# Single edits to a minibinder against a DUF1798 domain-containing protein

The target was a DUF1798 domain-containing protein from Alkalihalobacillus.

Target sequence: MTEEQLQQLRDVNKALRDKNEFAHDFFVHKARQEGYEPDFFGKVKPFTDEVTELTALWERLVESFVREYKPNQLYANQITQTVDNFETVAIKSFYGNTSLKRQLETFKSIKYVLSQVDEALNNLTN

Starting binder sequence: SEENMRLAERIEEFLAGRSNSPKDLAAMAEAIDKLVQREDGMSPEARRDLKELRSLANALIASDDPAEMDRLRDKMEEVVERLKKEVPQ

The predicted pose of the binder on its target:
């Protein structure tokens, strides 16, 4: 990977961390409020479109990173699981009757993998 | 109109496929909300059925119980069949 590609991975990893935090906050504090109605065109579609673009770039970059640097505790199956988890989070976080326990577990699973990517990238710098 | 029928048929195809994928559920929600944007041109009966369809879709998207999801899809198929007869009018 080039230095530019490594910087792209840092940037998209941060953007996805911010998306996961937004989804978590929105689900807990907005979507679950009594009387809230999902807003597909105003909120759901713009968010899922952004997440889809970011996860596509992230998946390509992190797969290259894992293949080249073989970082500890970051594996190919976690990459696929995180993309799938983002697809779920990007939609279900706007639907307040979604299981609270499962959503919180999904937000945590995403956060863990993104933190491992950040840690592995930081271990390359001195 | 023809657009209302196309949207209803897209929703029907999604339901028949029984997909649980978030992408397919989002495509279904999109088609339903496109119909909601056109509801002013519908009969009172079509607007009531569309409201029911949207409520069932919200429950389907939120569910993670396969048996519940199948029951919701069956109910939605019935509502879509009624809606398809109402939208050409």
């Amino acid at each position: 990977m080039t230095e530019e590609q490594l910087q792209q991975l840092r940037d998209v990893n941060k953007a996805l961390r911010d998306k996961n935090e937004f989804a978590h906050d929105f689900f807990v504090h907005k979507a679950r409020q009594e009387g809230y109605e999902p807003d597909f065109f105003g909120k759901v579609k713009p968010f899922t479109d952004e997440v889809t673009e970011l996860t596509a770039l992230w998946e390509r970059l992190v797969e290259s990173f894992v293949r080249e640097y073989k970082p500890n505790q970051l594996y190919a199956n976690q990459i696929t699981q995180t993309v799938d988890n983002f697809e779920t989070v990007a939609i279900k976080s706007f639907y307040g009757n979604t299981s609270l326990k499962r959503q919180l577990e999904t937000f945590k699973s995403i956060k863990y993998v993104l933190s491992q990517v950040d840690e592995a990238l930081n271990n390359l710098t001195n | 109109s023809e657009e209302n029928m196309r949207l209803a048929e897209r929703i029907e195809e999604f339901l028949a496929g029984r997909s649980n994928s978030p992408k397919d559920l989002a495509a279904m929600a999109e088609a339903i909300d496109k119909l909601v944007q056109r509801e002013d041109g519908m009969s009172p009966e079509a607007r009531r059925d569309l409201k029911e369809l949207r409520s069932l879709a919200n429950a389907l998207i939120a569910s993670d119980d396969p048996a519940e999801m199948d029951r919701l899809r069956d109910k939605m198929e019935e509502v879509v069949e009624r809606l398809k007869k109402e939208v050409p009018q």

All structures and binding outcomes described here came from computational prediction, and none was measured.

## Mutant 1: A62E

Binder residue A62, in helix 3, lay against N97 in a target loop. Versus the incumbent (the best design so far, here the starting sequence), A62E was predicted to bind about equally well and was not kept. The glutamate still touched N97, hydrogen-bonded to its backbone and reached the target's Y95. The site apparently had room for a flexible polar side chain, although the added contacts brought no clear benefit.

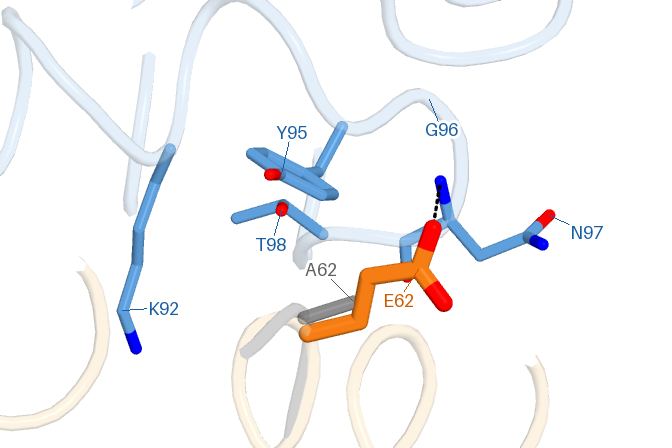
The A62E edit near target residues K92, Y95, G96, N97 and T98, with the old side chain in gray, the new one in orange and the target's residues in blue. Only one of the repeated predictions is pictured each time, with dashes for its possible hydrogen bonds; the description keeps to bonds found in a majority of the models.

## Mutant 2: A62W

A62W replaced the same alanine, whose only partner was the target's N97, with tryptophan. When compared with the incumbent, it produced far looser predicted binding and was discarded. The binder could no longer be placed on the target with confidence. Since glutamate had been tolerated, the likely difficulty was fitting a large, rigid ring system against the loop.

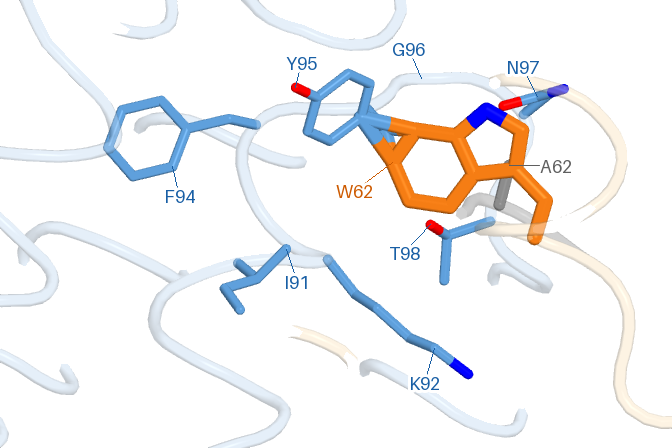
A62W with target residues I91, K92 and F94 through T98.

## Mutant 3: E30V

In binder helix 2, E30 rested against the target's F40, F41 and K45. With E30V swapped in, the design ended up a much weaker binder in the prediction, and the edit was dropped. No reliable bound arrangement emerged. Valine is short, branched and less suited to helices, and it probably could not replace a side chain that offered methylene groups to the aromatic rings and a negative charge near the lysine.

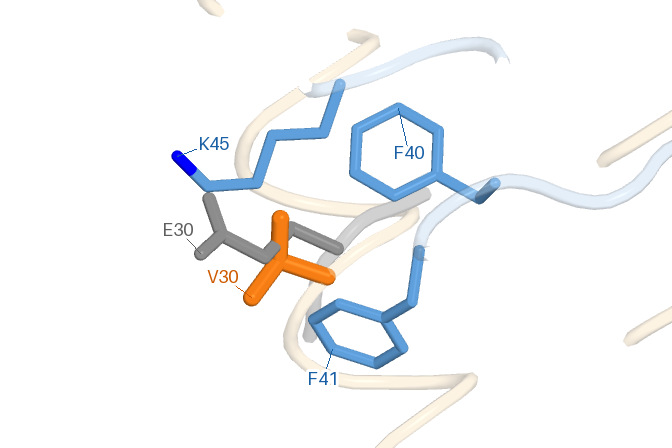
A62-distant position 30 is shown as the E30V edit with target residues F40, F41 and K45.

## Mutant 4: R54F

R54, in binder helix 3, formed a salt bridge with the target's E37 and a hydrogen bond to the backbone of P38. With R54F in place, predicted binding fell sharply, so arginine stayed. The geometry of the mutant complex was uncertain. Phenylalanine can make neither polar interaction, and its ring may have been ill suited to this acidic stretch of loop, but the two effects could not be separated.

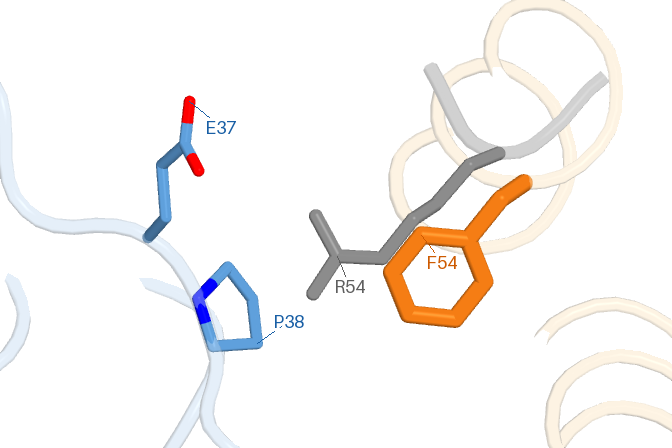
R54F with target residues E37 and P38.

## Mutant 5: D64E

D64, in the binder loop after helix 3, lay against the target's R102 and formed a salt bridge with it. Modelled binding with D64E worsened, and the edit was not retained. Glutamate still touched R102 but made no salt bridge. Because the charge was unchanged, the extra methylene group seemed responsible, perhaps by making the side chain too long for its place.

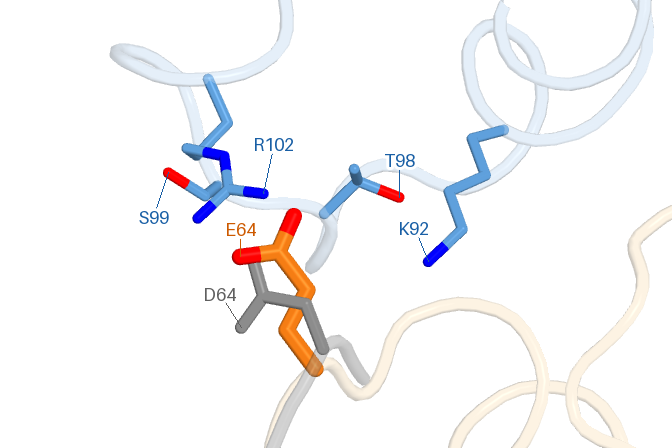
D64E with target residues K92, T98, S99 and R102.

## Mutant 6: D64Q

D64Q substituted a neutral amide for the aspartate paired with the target's R102. Under this edit, the interface was predicted to become far weaker, and the incumbent stood. Glutamine kept contact with R102 and hydrogen-bonded to it. It may have carried the same penalty for length as glutamate, without a negative charge to soften the cost near arginine.

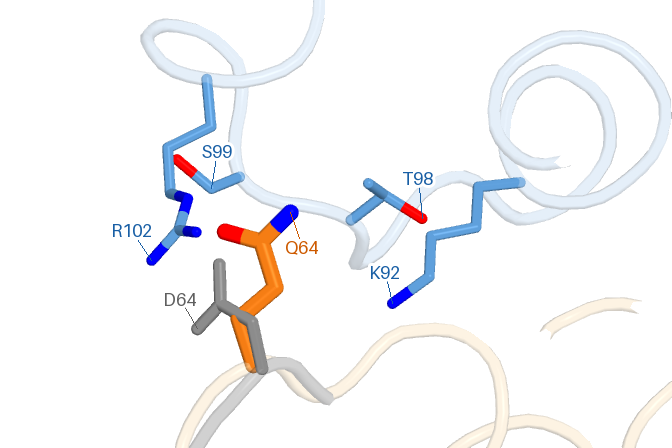
D64Q with target residues K92, T98, S99 and R102.

## Mutant 7: D64A

D64A trimmed the binder's salt-bridge partner for target R102 to a methyl group. Versus the incumbent, the mutant was expected to bind about as well, and aspartate was retained. Alanine still touched R102, though it could form no ion pair. The salt bridge therefore appeared dispensable, and the three substitutions together suggested that a short side chain mattered more here than charge.

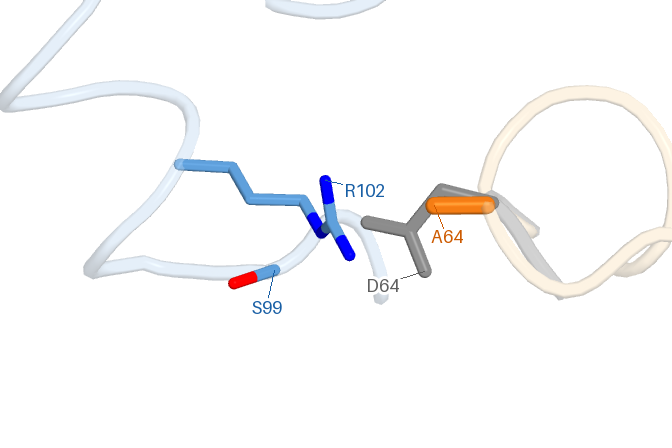
D64A with target residues S99 and R102.

## Mutant 8: P22R

P22, at the beginning of binder helix 2, sat against E87 and T88 on a target helix. Compared with the incumbent, P22R gave much looser computed binding and was rejected. The prediction did not settle on a trustworthy complex, even though E87 offered arginine a possible partner. Proline is compact and well suited to starting a helix, so the edit may have both crowded the contact and loosened the binder's backbone.

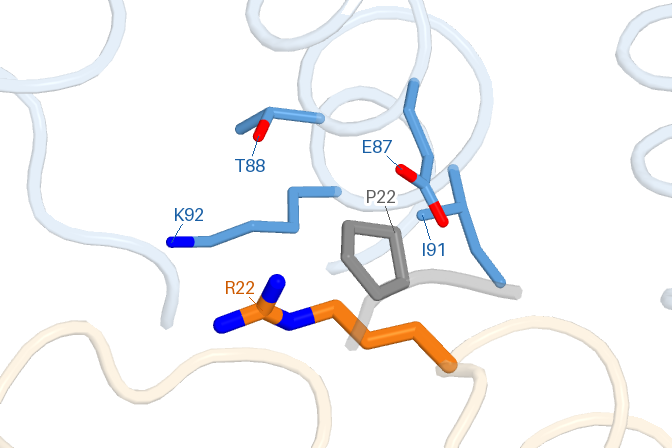
P22R with target residues E87, T88, I91 and K92.

## Mutant 9: D24E

D24, in binder helix 2, had no consistent contact with the target. Once D24E was swapped in, the design was predicted to bind much like the incumbent, which was kept. Glutamate likewise found no lasting partner. A conservative change away from the interface presumably left little for the target to respond to.

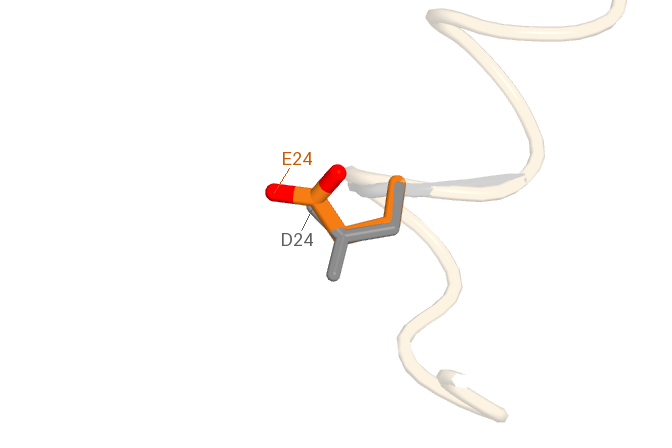
D24E, with no target residue close enough to be drawn.

## Mutant 10: E30K

E30K reversed the charge of the binder residue that touched the target's F40, F41 and K45. With this edit in place, modelled binding dropped steeply, and glutamate was kept. Lysine still met both phenylalanines but lost K45, and the backbone hydrogen bond from binder I61 to target K92 also disappeared. Repulsion between the two lysines may have shifted the binder enough to disturb that separate contact.

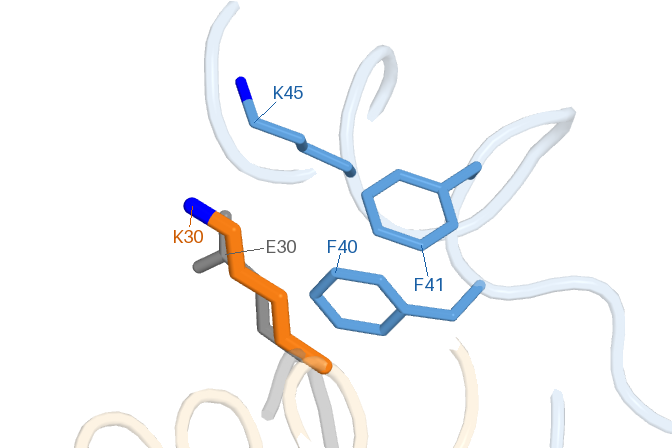
E30K with target residues F40, F41 and K45.

## Mutant 11: I61M

I61, in binder helix 3, leaned its side chain against the target's Y95 and hydrogen-bonded through its backbone to K92. Predicted binding with I61M worsened greatly, and the edit was set aside. The mutant had no dependable position on the target. Methionine is similar in size and also hydrophobic, which suggested that the site depended on the firmer, branched shape of isoleucine.

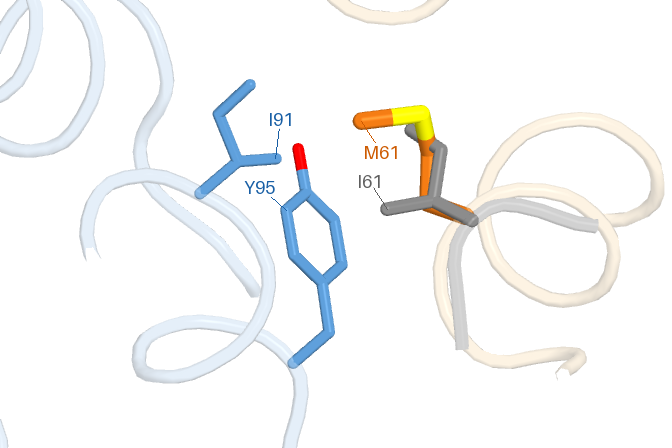
I61M with target residues I91 and Y95.

## Mutant 12: K23R

K23, in binder helix 2, only grazed the target's I91. Under K23R, the interface was computed to become neither appreciably stronger nor weaker, so lysine remained. The arginine formed a salt bridge with the target's E87. Ion pairs exposed to water often yield little net energy, which might explain why the new contact made so little difference.

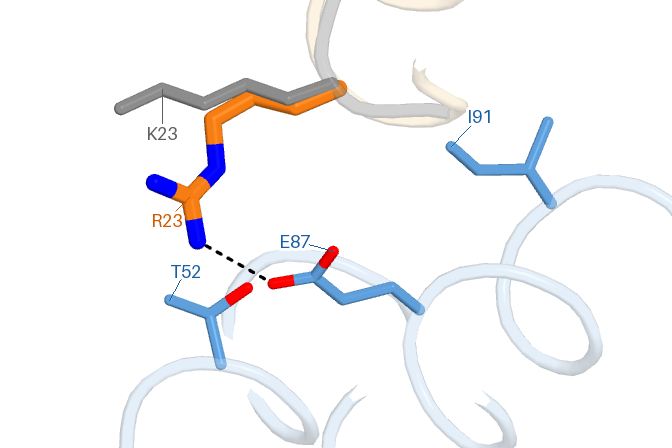
K23R with target residues T52, E87 and I91.

## Mutant 13: A57G

A57 lay in binder helix 3 and made no sustained contact with the target. Versus the incumbent, A57G was predicted to bind better, and this mutant became the new incumbent. Glycine had no steady partner either, so the contacts did not explain the gain. Although glycine usually destabilizes a helix, removing the methyl group may have allowed nearby interface residues to settle more favorably.

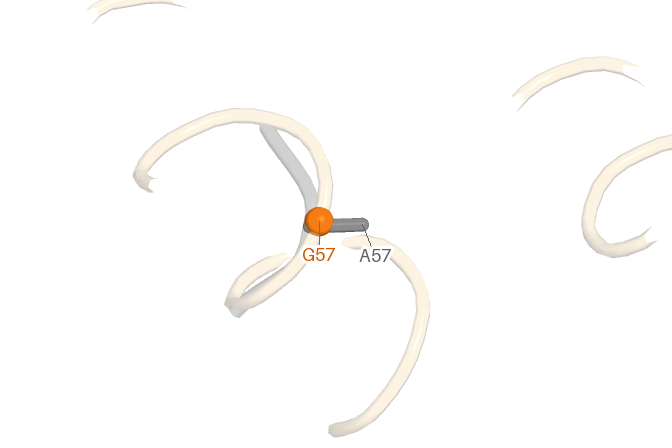
A57G, with no target residue near enough to be shown.

## Mutant 14: I61A

On the A57G background, I61A shortened the binder residue that touched the target's Y95 and made a backbone hydrogen bond to K92. Set against the incumbent, it produced far looser predicted binding and was not carried forward. No credible docking arrangement was found. Alanine retains the backbone groups needed for the hydrogen bond, so this result, like that for methionine, pointed to the fit of the isoleucine side chain.

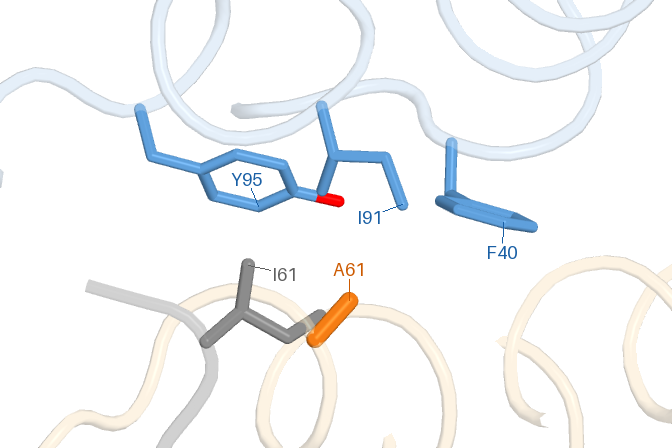
I61A with target residues F40, I91 and Y95.

## Mutant 15: L25I

L25, in binder helix 2, did not regularly touch the target. With L25I swapped in, the design ended up a weaker binder by prediction, and leucine was kept. Isoleucine also lacked a stable target contact, but binder E30 lost its contact with target K45. The effect was probably indirect, with branching closer to the backbone altering how helix 2 sat.

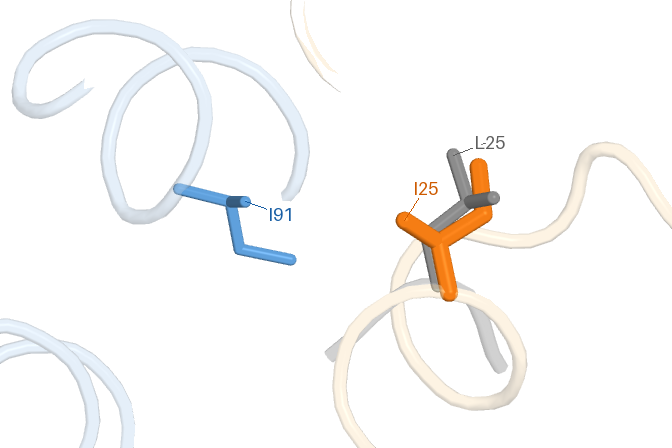
L25I with target residue I91.

## Mutant 16: E30R

E30R put arginine in place of the binder glutamate that met the target's F40, F41 and K45. With it in place, expected binding fell, and the incumbent was unchanged. Like lysine, arginine kept both aromatic contacts and lost K45. This was again consistent with a long side chain suiting the rings and a positive charge being unwelcome beside the target's lysine.

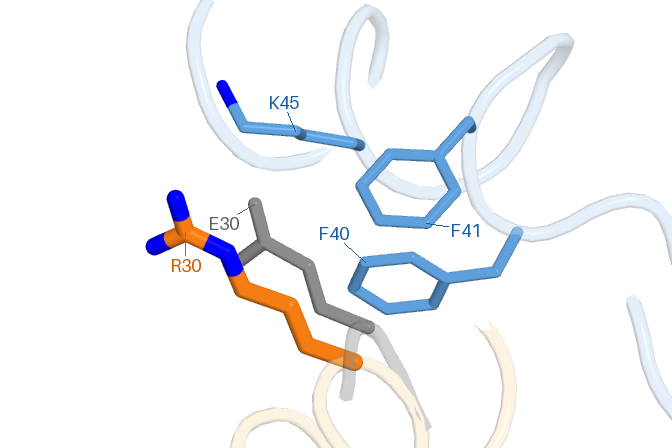
E30R with target residues F40, F41 and K45.

## Mutant 17: E30S

E30S introduced a small, neutral side chain at the binder position facing target F40, F41 and K45. Computed binding with this edit worsened, and it was not adopted. Serine touched only F40. Taken with valine, lysine and arginine, it suggested that position 30 needed both the reach and the negative charge of glutamate.

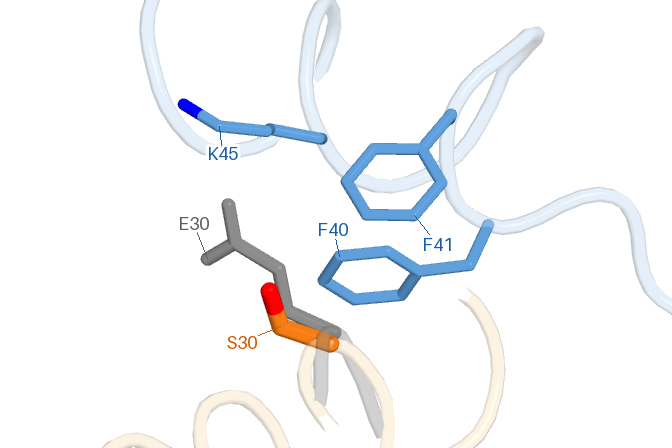
E30S with target residues F40, F41 and K45.

## Mutant 18: D33E

D33, in binder helix 2, lay against the target's F40 and F41. Under D33E, the interface was predicted to become stronger, and the edit joined A57G in the incumbent. Glutamate touched the same two rings, while binder E30 gained a salt bridge with target K45. In helix 3, R54 lost its salt bridge to target E37 and its hydrogen bond to P38, and N58 also lost contact with P38.

The longer, more helix-favoring side chain may have reseated helix 2 in a way that outweighed these losses. The polar contacts of R54 were evidently not essential in this design, so their loss may not have been the whole explanation for R54F.

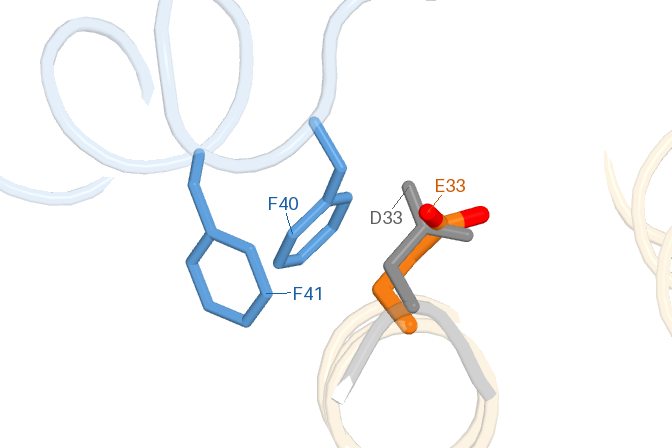
D33E with target residues F40 and F41.

## Mutant 19: N58H

In the incumbent, N58 of binder helix 3 touched the target's Y95. Versus that design, N58H was predicted to bind about equally well and was not kept. Histidine maintained the contact with Y95 and regained the one with P38. The lack of a clear benefit suggested again that P38 contributed little.

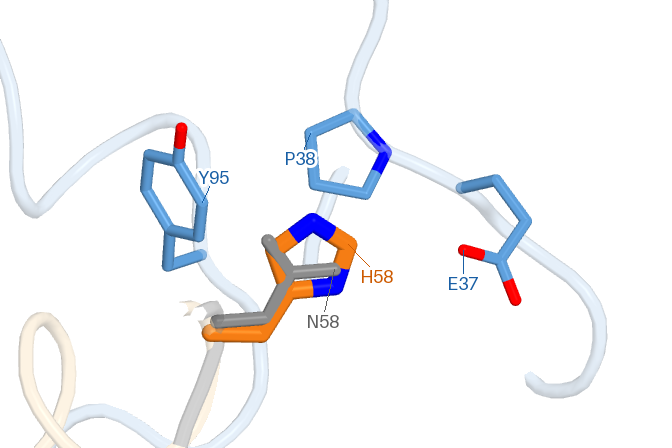
N58H with target residues E37, P38 and Y95.

## The A57G/D33E design

The best design overall was A57G/D33E, which was predicted to bind far better than the starting sequence and had a confidently modelled interface.

Final binder sequence: SEENMRLAERIEEFLAGRSNSPKDLAAMAEAIEKLVQREDGMSPEARRDLKELRSLGNALIASDDPAEMDRLRDKMEEVVERLKKEVPQ

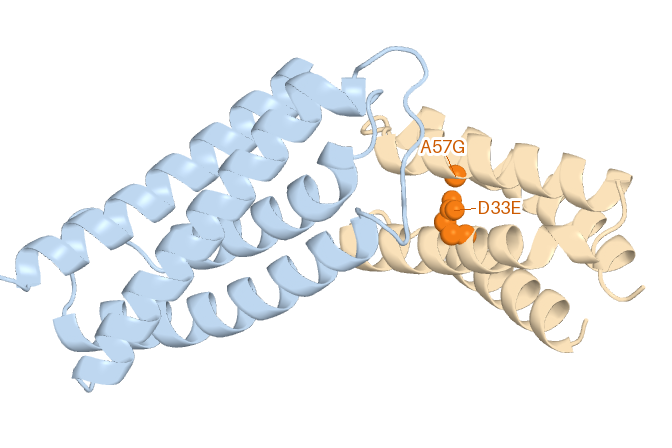
The whole final complex, with the target in pale blue, the binder in pale orange and the side chains that differ from the start as orange spheres.

## What the predictions favor for this target

The predictions favored a binder that covered the target's F40 and F41 with helix 2, using A29, E30, E33, K34 and Q37. Glutamate was preferred at position 30, where it could span the rings and pair with target K45, and it outperformed aspartate at position 33. Short or positively charged replacements at position 30 all weakened predicted binding. At the start of this helix, the models favored proline over arginine at position 22, against target E87 and T88, while lysine and arginine served similarly at position 23.

In helix 3, the predictions favored isoleucine at position 61, which in the final design touched target I91 and Y95. The backbones of binder I61 and S63 both hydrogen-bonded to target K92. Position 62 accepted alanine or glutamate beside target N97, and position 64 suited a short side chain, aspartate or alanine, beside target R102. Away from direct contact, glycine was preferred to alanine at position 57 and leucine to isoleucine at position 25.

The models argued against aromatic replacements such as phenylalanine at 54 and tryptophan at 62, against methionine or alanine at 61, and against lengthening position 64. Extra contacts from positions 23, 58 and 62 brought no clear predicted gain, so a close fit at the sensitive positions appeared to matter more than added interactions.